# Mutational analysis of an antibody Fv modelled against ribosomal protein bS6

The target was bS6, a protein of the bacterial small ribosomal subunit. The site comprised a largely hydrophobic β-sheet face and neighboring loops bearing aromatic and charged side chains.

Target sequence: MRKYEVLYIIRPEVDEEARKALVERFNKVLTDNGGTVEKTTEMGKRRFAYEINDMREGFYVLLNVTAEPAATKELDRLMKISDDIVRLMITKDEK

Starting Fv: VH: QVQLVQSGAEVKKPGASVKVSCKAFGYTFTNYLIHWVRQAPGQGLEWVGWINPKSGNTNYAQKFQGRVTMTRDTSISTAYMELSRLRSDDTAVYYCARLVRFGQSDDIWGQGTMVTVSS VL: DIQMTQSPSSVSASVGDRVTIACRASESVLILLNWYQQRPGKAPQLLIYAASKLASGVPSRFSGSGSGTDFTLTINSLQPEDFATYYCQQYLEAPITFGGGTKLEIK

Predicted complex (target, then binder):
């Protein structure tokens, strides 16, 4: 088991109900693959420090995760095929 | 190989304008924002704004809104920052930079351009 | 706007010392926090990104930690080339903001 930080951005057009369902679905991917989501931090819509695909805003979600590498690989795969995920970064927490 | 090269130092009088250039080498200029950051002598770093070289879209810090114009010429991979109605407190080194963004781990800074505003 | 506050504003230390520099954001920036080193007369240089990740070529004596509002840069076994000014910077949202800097001086 290793600690990971998963930071992703949901596109601004996803409404609150759909956004909650999306976050729950991705957390479930981790737990279904033997991981633990230690903390989920959601922010409201934020104006980016930069521009991403002509977008200047979106919803940040940070997950603090304890999992095997295979669980984070499956999450990465599923997030990359979702039309609602603008950006994804999965990093090992070296502590 | 990958670098940003800026125009030389400028001395200006209050009320004048200055235009600083920033030429990109060794990467696809239109794929990354160019940020401008300034530093007054003995002071910290202050963000001025960014330009998207592909679209020409800009975002300026509120302090500079109405006095700064950022442009680019994609044919020569060059960004420009023009600051008008100069005051003595605009005296600073002006940097162009390709800053770290979400999903990136590298930055590139120009060497800086000293702009001195004195009467 | 998100204000970044660094402490201390300066620190005096000897080669071999362990030095810790703090950075506080006025509101959460998650992990979107950079640390820069700036030597006199030079442009800033990225040291740490995403709060804790070393930039390419940065020695392992540098480390970053924190999330949310409170962040720390640590230099283990200070070297002569580490005497510089250090800045934190958030990149969660516009406008990009920097800390006021911490000048690290030789004792």
């Amino acid at each position: 088991m290793r600690k990971y930080e998963v930071l992703y951005i949901i596109r601004p057009e996803v409404d609150e109900e759909a956004r909650k369902a999306l976050v729950e679905r991705f957390n479930k991917v981790l737990t279904d693959n033997g991981g633990t989501v230690e903390k989920t931090t959601e922010m409201g819509k934020r104006r980016f420090a930069y521009e991403i695909n002509d977008m200047r805003e979106g919803f940040y979600v940070l997950l603090n995760v304890t999992a095997e590498p295979a669980a984070t690989k499956e999450l990465d795969r599923l997030m990359k095929i979702s039309d609602d995920i603008v950006r994804l970064m999965i990093t090992k927490d070296e502590k | 190989q990958v670098q940003l090269v800026q125009s030389g130092a400028e001395v200006k009088k209050p009320g004048a304008s200055v235009k600083v250039s920033c030429k990109a080498f060794g990467y696809t200029f239109t794929n990354y924002l160019i940020h401008w950051v300034r530093q007054a002598p003995g002071q910290g770093l202050e963000w001025v704004g960014w330009i998207n070289p592909k679209s020409g879209n800009t975002n300026y810090a509120q302090k500079f809104q109405g006095r700064v114009t950022m442009t680019r010429d994609t044919s020569i991979s060059t960004a420009y920052m023009e600051l008008s109605r100069l005051r003595s407190d605009d005296t600073a080194v002006y940097y162009c930079a390709r800053l770290v963004r979400f999903g990136q781990s590298d930055d590139i800074w120009g060497q800086g351009t000293m702009v001195t505003v004195s009467s | 706007d998100i204000q970044m506050t660094q402490s201390p504003s300066s620190v005096s230390a000897s080669v071999g010392d362990r030095v810790t520099i703090a950075c506080r954001a006025s509101e959460s920036v998650l992990i979107l926090l950079n640390w820069y080193q700036q030597r006199p007369g030079k442009a800033p240089q990225l040291l740490i990104y995403a709060a804790s990740k070393l930039a390419s070529g940065v020695p392992s004596r540098f480390s970053g930690s924190g999330s949310g509002t409170d962040f720390t840069l640590t230099i283990n076994s200070l070297q002569p080339e580490d005497f510089a000014t250090y800045y934190c910077q958030q990149y969660l949202e516009a406008p990009i903001t920097f800390g006021g800097g911490t000048k690290l001086e030789i004792k």

All structures and effects on binding described here came from calculation, and none was measured. Antibody residues carry the prefix H: (heavy) or L: (light) and are numbered sequentially along each chain; target residues have no prefix. Each design was built on, and compared with, the best design so far, called the template.

## 1. L:L32M

L:L32M in CDR-L1 was predicted to destabilize the complex severely. The leucine had rested against L7 and Y60 on the sheet, whereas the methionine design could not be placed reliably. This patch may need a compact, branched side chain.

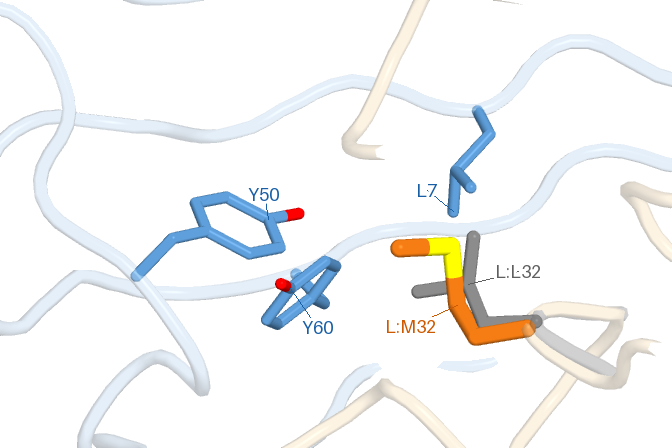
L:L32M beside L7, Y50 and Y60, with the old side chain gray, the new one orange and target residues blue. In every panel, a dashed line is a polar contact in that particular model; the text goes by what most predictions agree on, which may be fewer bonds.

## 2. H:H35N and H:R101K

Predicted affinity increased with H:H35N and H:R101K, and this design became the template. H:H35 had grazed A49, while the asparagine made no persistent target contact. In CDR-H3, the lysine preserved the packing on Y50, although its positive charge lay near R87. The contacts did not explain the gain, and neither mutation could be credited alone.

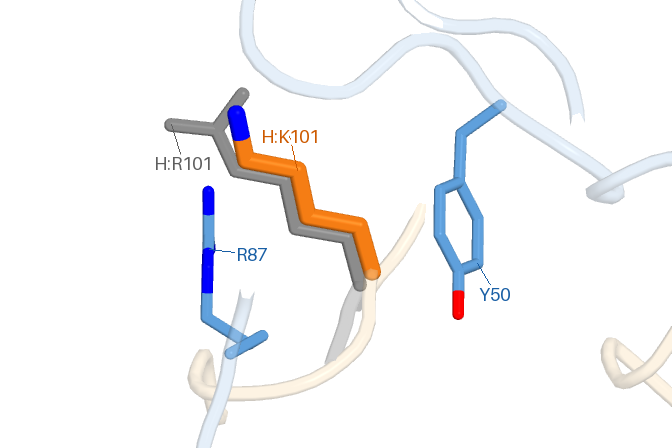
H:R101K with target residues Y50 and R87.

## 3. L:E93D

The CDR-L3 mutation L:E93D ranked lower. Aspartate kept the salt bridge to R46, but neighboring L:L92 lost its backbone hydrogen bond to Y60. Reaching R46 with a shorter side chain may have displaced the loop.

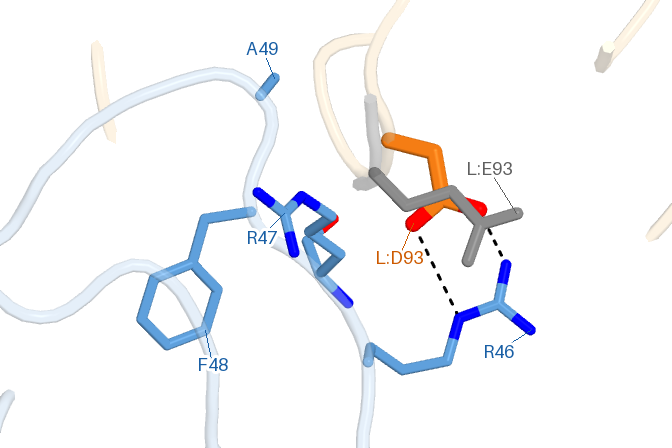
L:E93D beside the target loop from R46 to A49.

## 4. H:F102L

Computed binding was essentially unchanged by H:F102L in CDR-H3, and the template was kept. Like phenylalanine, leucine contacted L7, I9, R87, L88 and M89. It exchanged Y50 for Y60 and lost the backbone hydrogen bond to R87, while L:A94 gained one to R47. An aromatic ring therefore seemed dispensable here.

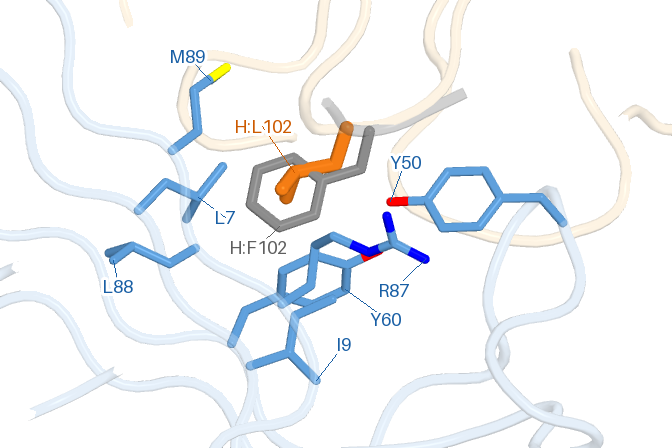
H:F102L among L7, I9, Y50, Y60, R87, L88 and M89.

## 5. L:K53Q and L:I96W

The calculation strongly disfavored L:K53Q combined with L:I96W. The CDR-L2 lysine had touched T91 and hydrogen-bonded to the K92 backbone, and the CDR-L3 isoleucine had lain against A49. No dependable binding geometry emerged for the double mutant. Tryptophan may have crowded the interface, but the two effects were not separated.

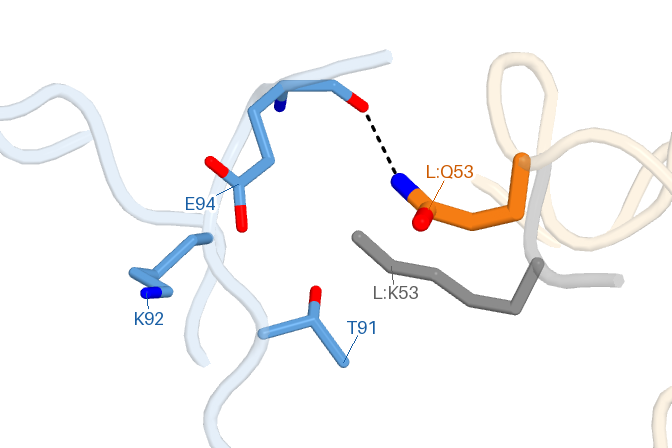
L:K53Q near T91, K92 and E94.

## 6. L:A94L

With L:A94L in CDR-L3, predicted affinity decreased sharply. Alanine had formed a main-chain hydrogen bond with the R47 backbone; leucine instead packed against A49. The larger side chain probably held the two backbones apart.

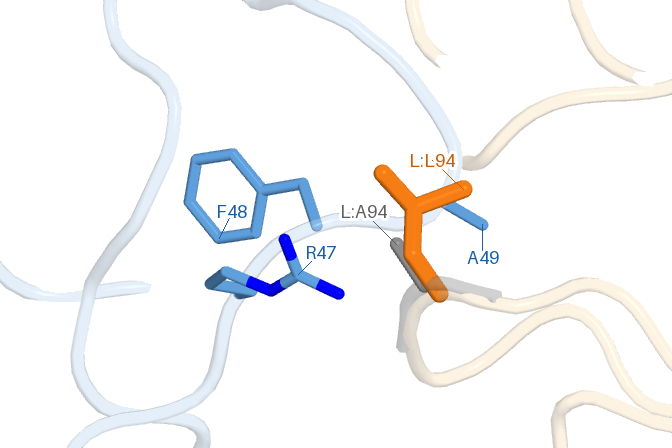
L:A94L alongside R47, F48 and A49.

## 7. L:L32Y and L:L92D

The design carrying L:L32Y and L:L92D ranked far lower. In the template, L:L32 covered L7 and Y60, while L:L92 in CDR-L3 packed against M43, R46 and Y60 and bonded to Y60 through its backbone. The mutant's position on the target was uncertain. Extra bulk, a charge on a hydrophobic surface, or both could have been responsible.

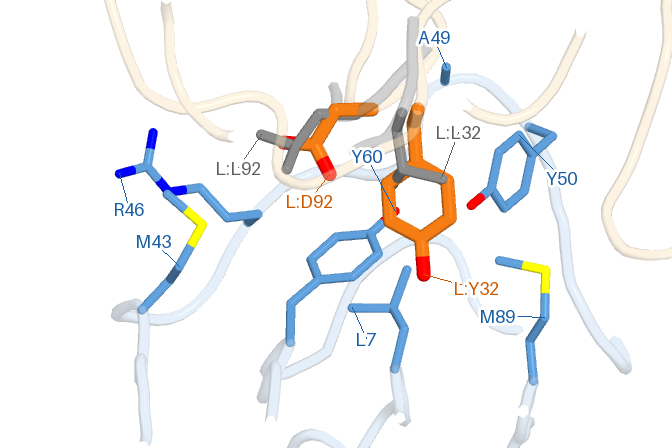
L:L32Y and L:L92D laid onto the template's pose, near L7, M43, R46 and Y60.

## 8. H:S55A

Computed binding went down with H:S55A in CDR-H2. Serine had only brushed E51, and alanine had no lasting target contact. H:W50 also lost its packing on Y50, suggesting that the hydroxyl helped to organize this part of the antibody.

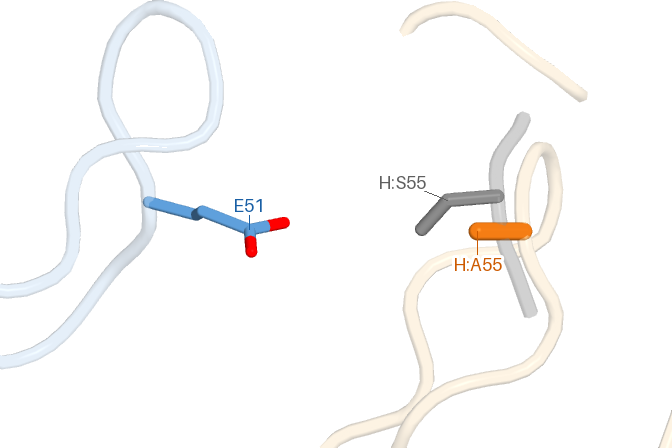
H:S55A and target residue E51.

## 9. L:L92R

L:L92R was predicted to destabilize the complex. Arginine retained the leucine's contacts but brought a positive charge close to R46, which lost its salt bridges to L:E27 and L:E93. The backbone hydrogen bond of H:F102 also switched from R87 to Y50. Repulsion plausibly moved R46 away from its acidic partners.

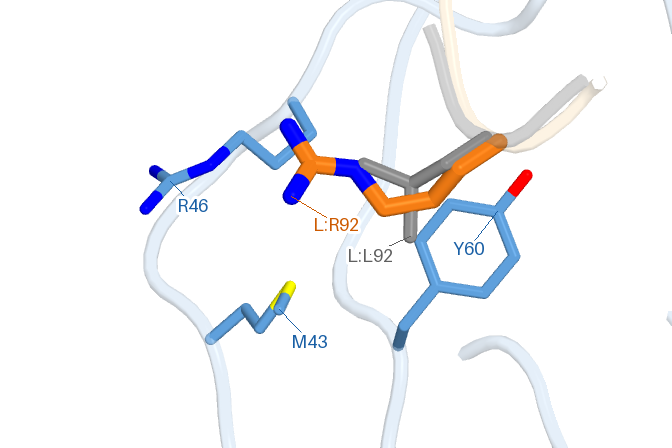
L:L92R with M43, R46 and Y60.

## 10. L:L92F

L:L92F was disfavored by the calculation. The ring still met M43, R46 and Y60, and the backbone bond to Y60 survived, although H:F102 lost its hydrogen bond to R87. The local contacts offered no clear explanation; the flat ring may have fitted less well.

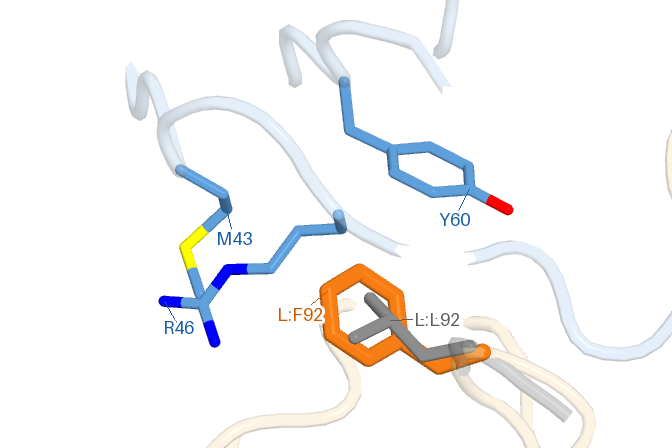
L:L92F beside M43, R46 and Y60.

## 11. H:N57H

H:N57H in CDR-H2 left predicted affinity about the same and was not carried forward. Both asparagine and histidine hydrogen-bonded to E51, so either donor appeared to satisfy this carboxylate.

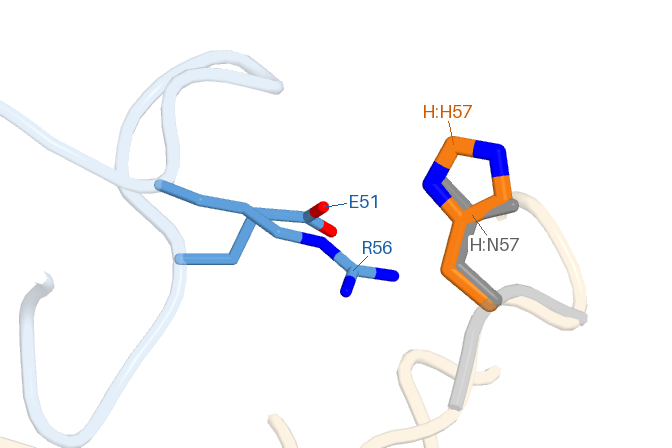
H:N57H near E51 and R56.

## 12. L:L92I and L:E93S

Together, L:L92I and L:E93S ranked lower than the template. Isoleucine kept the contacts with M43 and Y60 but not R46, and serine replaced the R46 salt bridge with glancing contacts from R46 to A49. H:F102 gained a backbone hydrogen bond to Y50. Both mutations reduced contact with R46, a possible cause that could not be assigned to either alone.

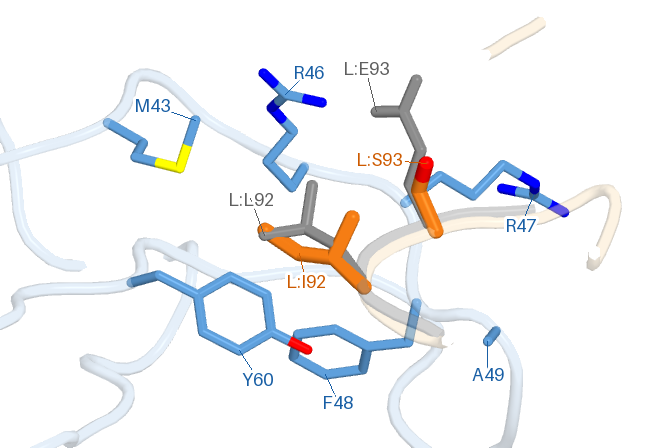
L:L92I and L:E93S with M43, Y60 and the loop from R46 to A49.

## 13. H:K101E

H:K101E was predicted to stabilize the complex and was adopted into the template. Glutamate packed on Y50 as lysine had, but formed a salt bridge with R87 where two positive charges had been adjacent. Turning repulsion into attraction was the likely source of the gain.

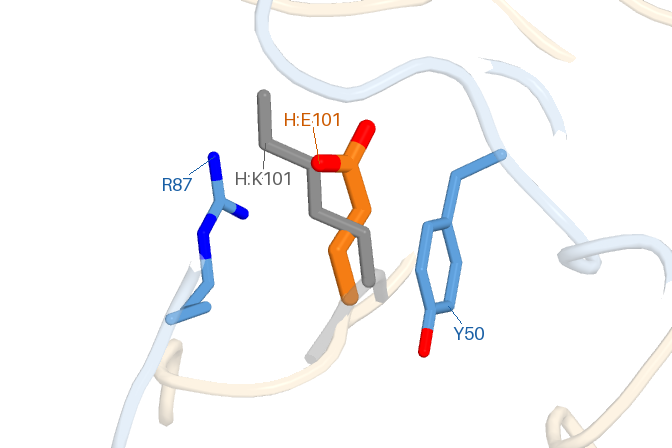
H:K101E with Y50 and R87.

## 14. L:Y91A

L:Y91A in CDR-L3 ranked about level with the template, which was retained. Both residues made only marginal contact with A49, Y50 and Y60. Hydrogen bonds appeared from L:K53 to the K92 backbone and between the L:L92 and A49 backbones, and that of H:F102 moved from R87 to Y50. The tyrosine ring apparently contributed little on balance.

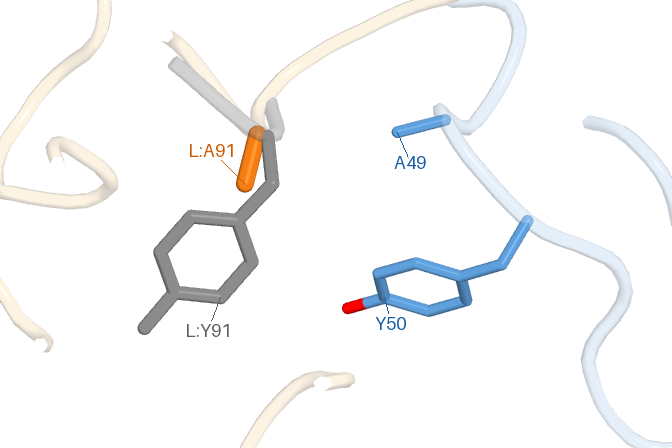
L:Y91A near A49 and Y50.

## 15. L:L92I

Predicted affinity decreased with L:L92I alone. Packing on R46 was again lost, while the M43 and Y60 contacts remained and L:K53 gained a hydrogen bond to the K92 backbone. Isoleucine branches closer to the main chain than leucine, a shape that seemed less suited to this surface.

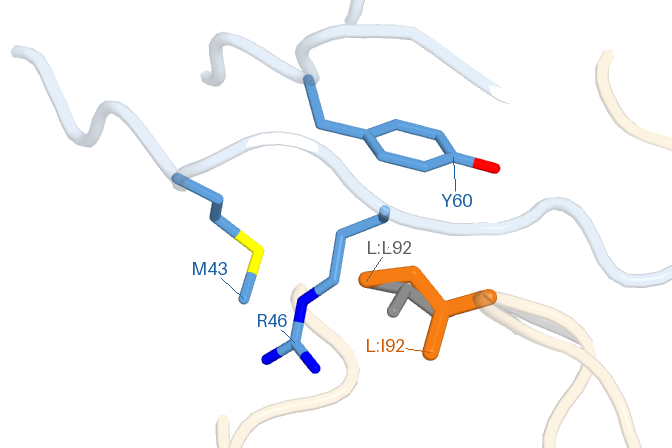
L:L92I alongside M43, R46 and Y60.

## 16. L:L92M

The calculation disfavored L:L92M. Methionine preserved the M43 and Y60 contacts and added a main-chain hydrogen bond with A49, but no longer leaned on R46. Because phenylalanine had kept that contact and still ranked lower, leucine's overall shape probably mattered more than any single interaction.

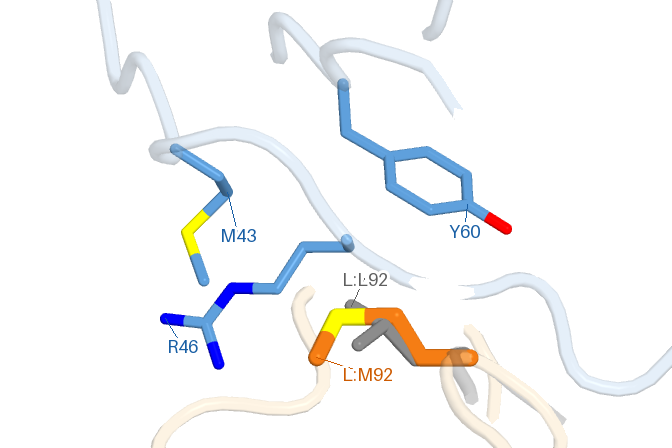
L:L92M near M43, R46 and Y60.

## 17. H:L33F

Computed binding went up with H:L33F in CDR-H1, which joined the template. Leucine had contacted Y50, whereas phenylalanine reached both Y50 and E51. H:N35 now packed against Y50 and hydrogen-bonded to it, H:F102 ceased to pack on that tyrosine, and L:L92 gained a main-chain bond with A49. The larger ring may have seated the target loop more snugly.

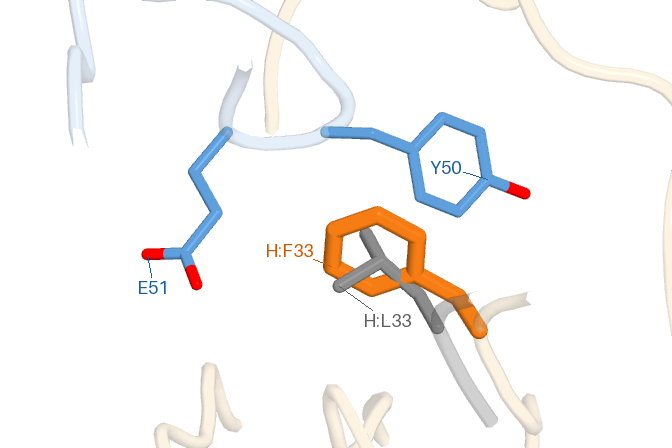
H:L33F beside Y50 and E51.

## Final design and predicted preferences

The best design carried H:L33F, H:H35N and H:R101E, the last reached by way of lysine, with the light chain unchanged. It ranked far higher than the starting Fv, and its interface was predicted with confidence.

Final Fv: VH: QVQLVQSGAEVKKPGASVKVSCKAFGYTFTNYFINWVRQAPGQGLEWVGWINPKSGNTNYAQKFQGRVTMTRDTSISTAYMELSRLRSDDTAVYYCARLVEFGQSDDIWGQGTMVTVSS VL: DIQMTQSPSSVSASVGDRVTIACRASESVLILLNWYQQRPGKAPQLLIYAASKLASGVPSRFSGSGSGTDFTLTINSLQPEDFATYYCQQYLEAPITFGGGTKLEIK

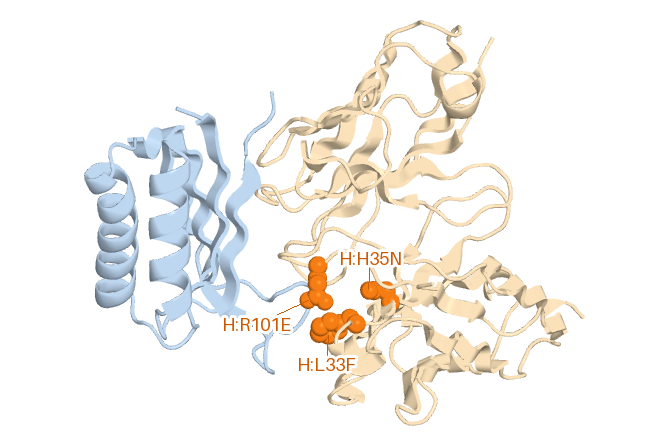
The final complex, with the target pale blue, the Fv pale orange and side chains that differ from the start as orange spheres.

On the sheet, the predictions favored hydrophobic side chains of well-matched shape. L:L30 covered T41, M43, Y60 and L62, L:L32 met L7 and Y60, and L:L92 spanned M43, R46 and Y60. Leucine was preferred in every comparison at L:32 and L:92, whereas H:102, over L7, I9 and M89, accepted phenylalanine or leucine.

Around Y50 and E51, the favored arrangement combined the aromatic rings of H:F33 and H:W50 with hydrogen-bonding side chains at H:35, H:52 and H:57, and with serine at H:55. The target arginines were best matched by glutamates: H:E101 for R87, and L:E27 and L:E93 for R46.

The calculations argued against positive charge beside either arginine, shortening L:E93, removing the H:S55 hydroxyl, and adding bulk at L:A94 or, less certainly, L:I96.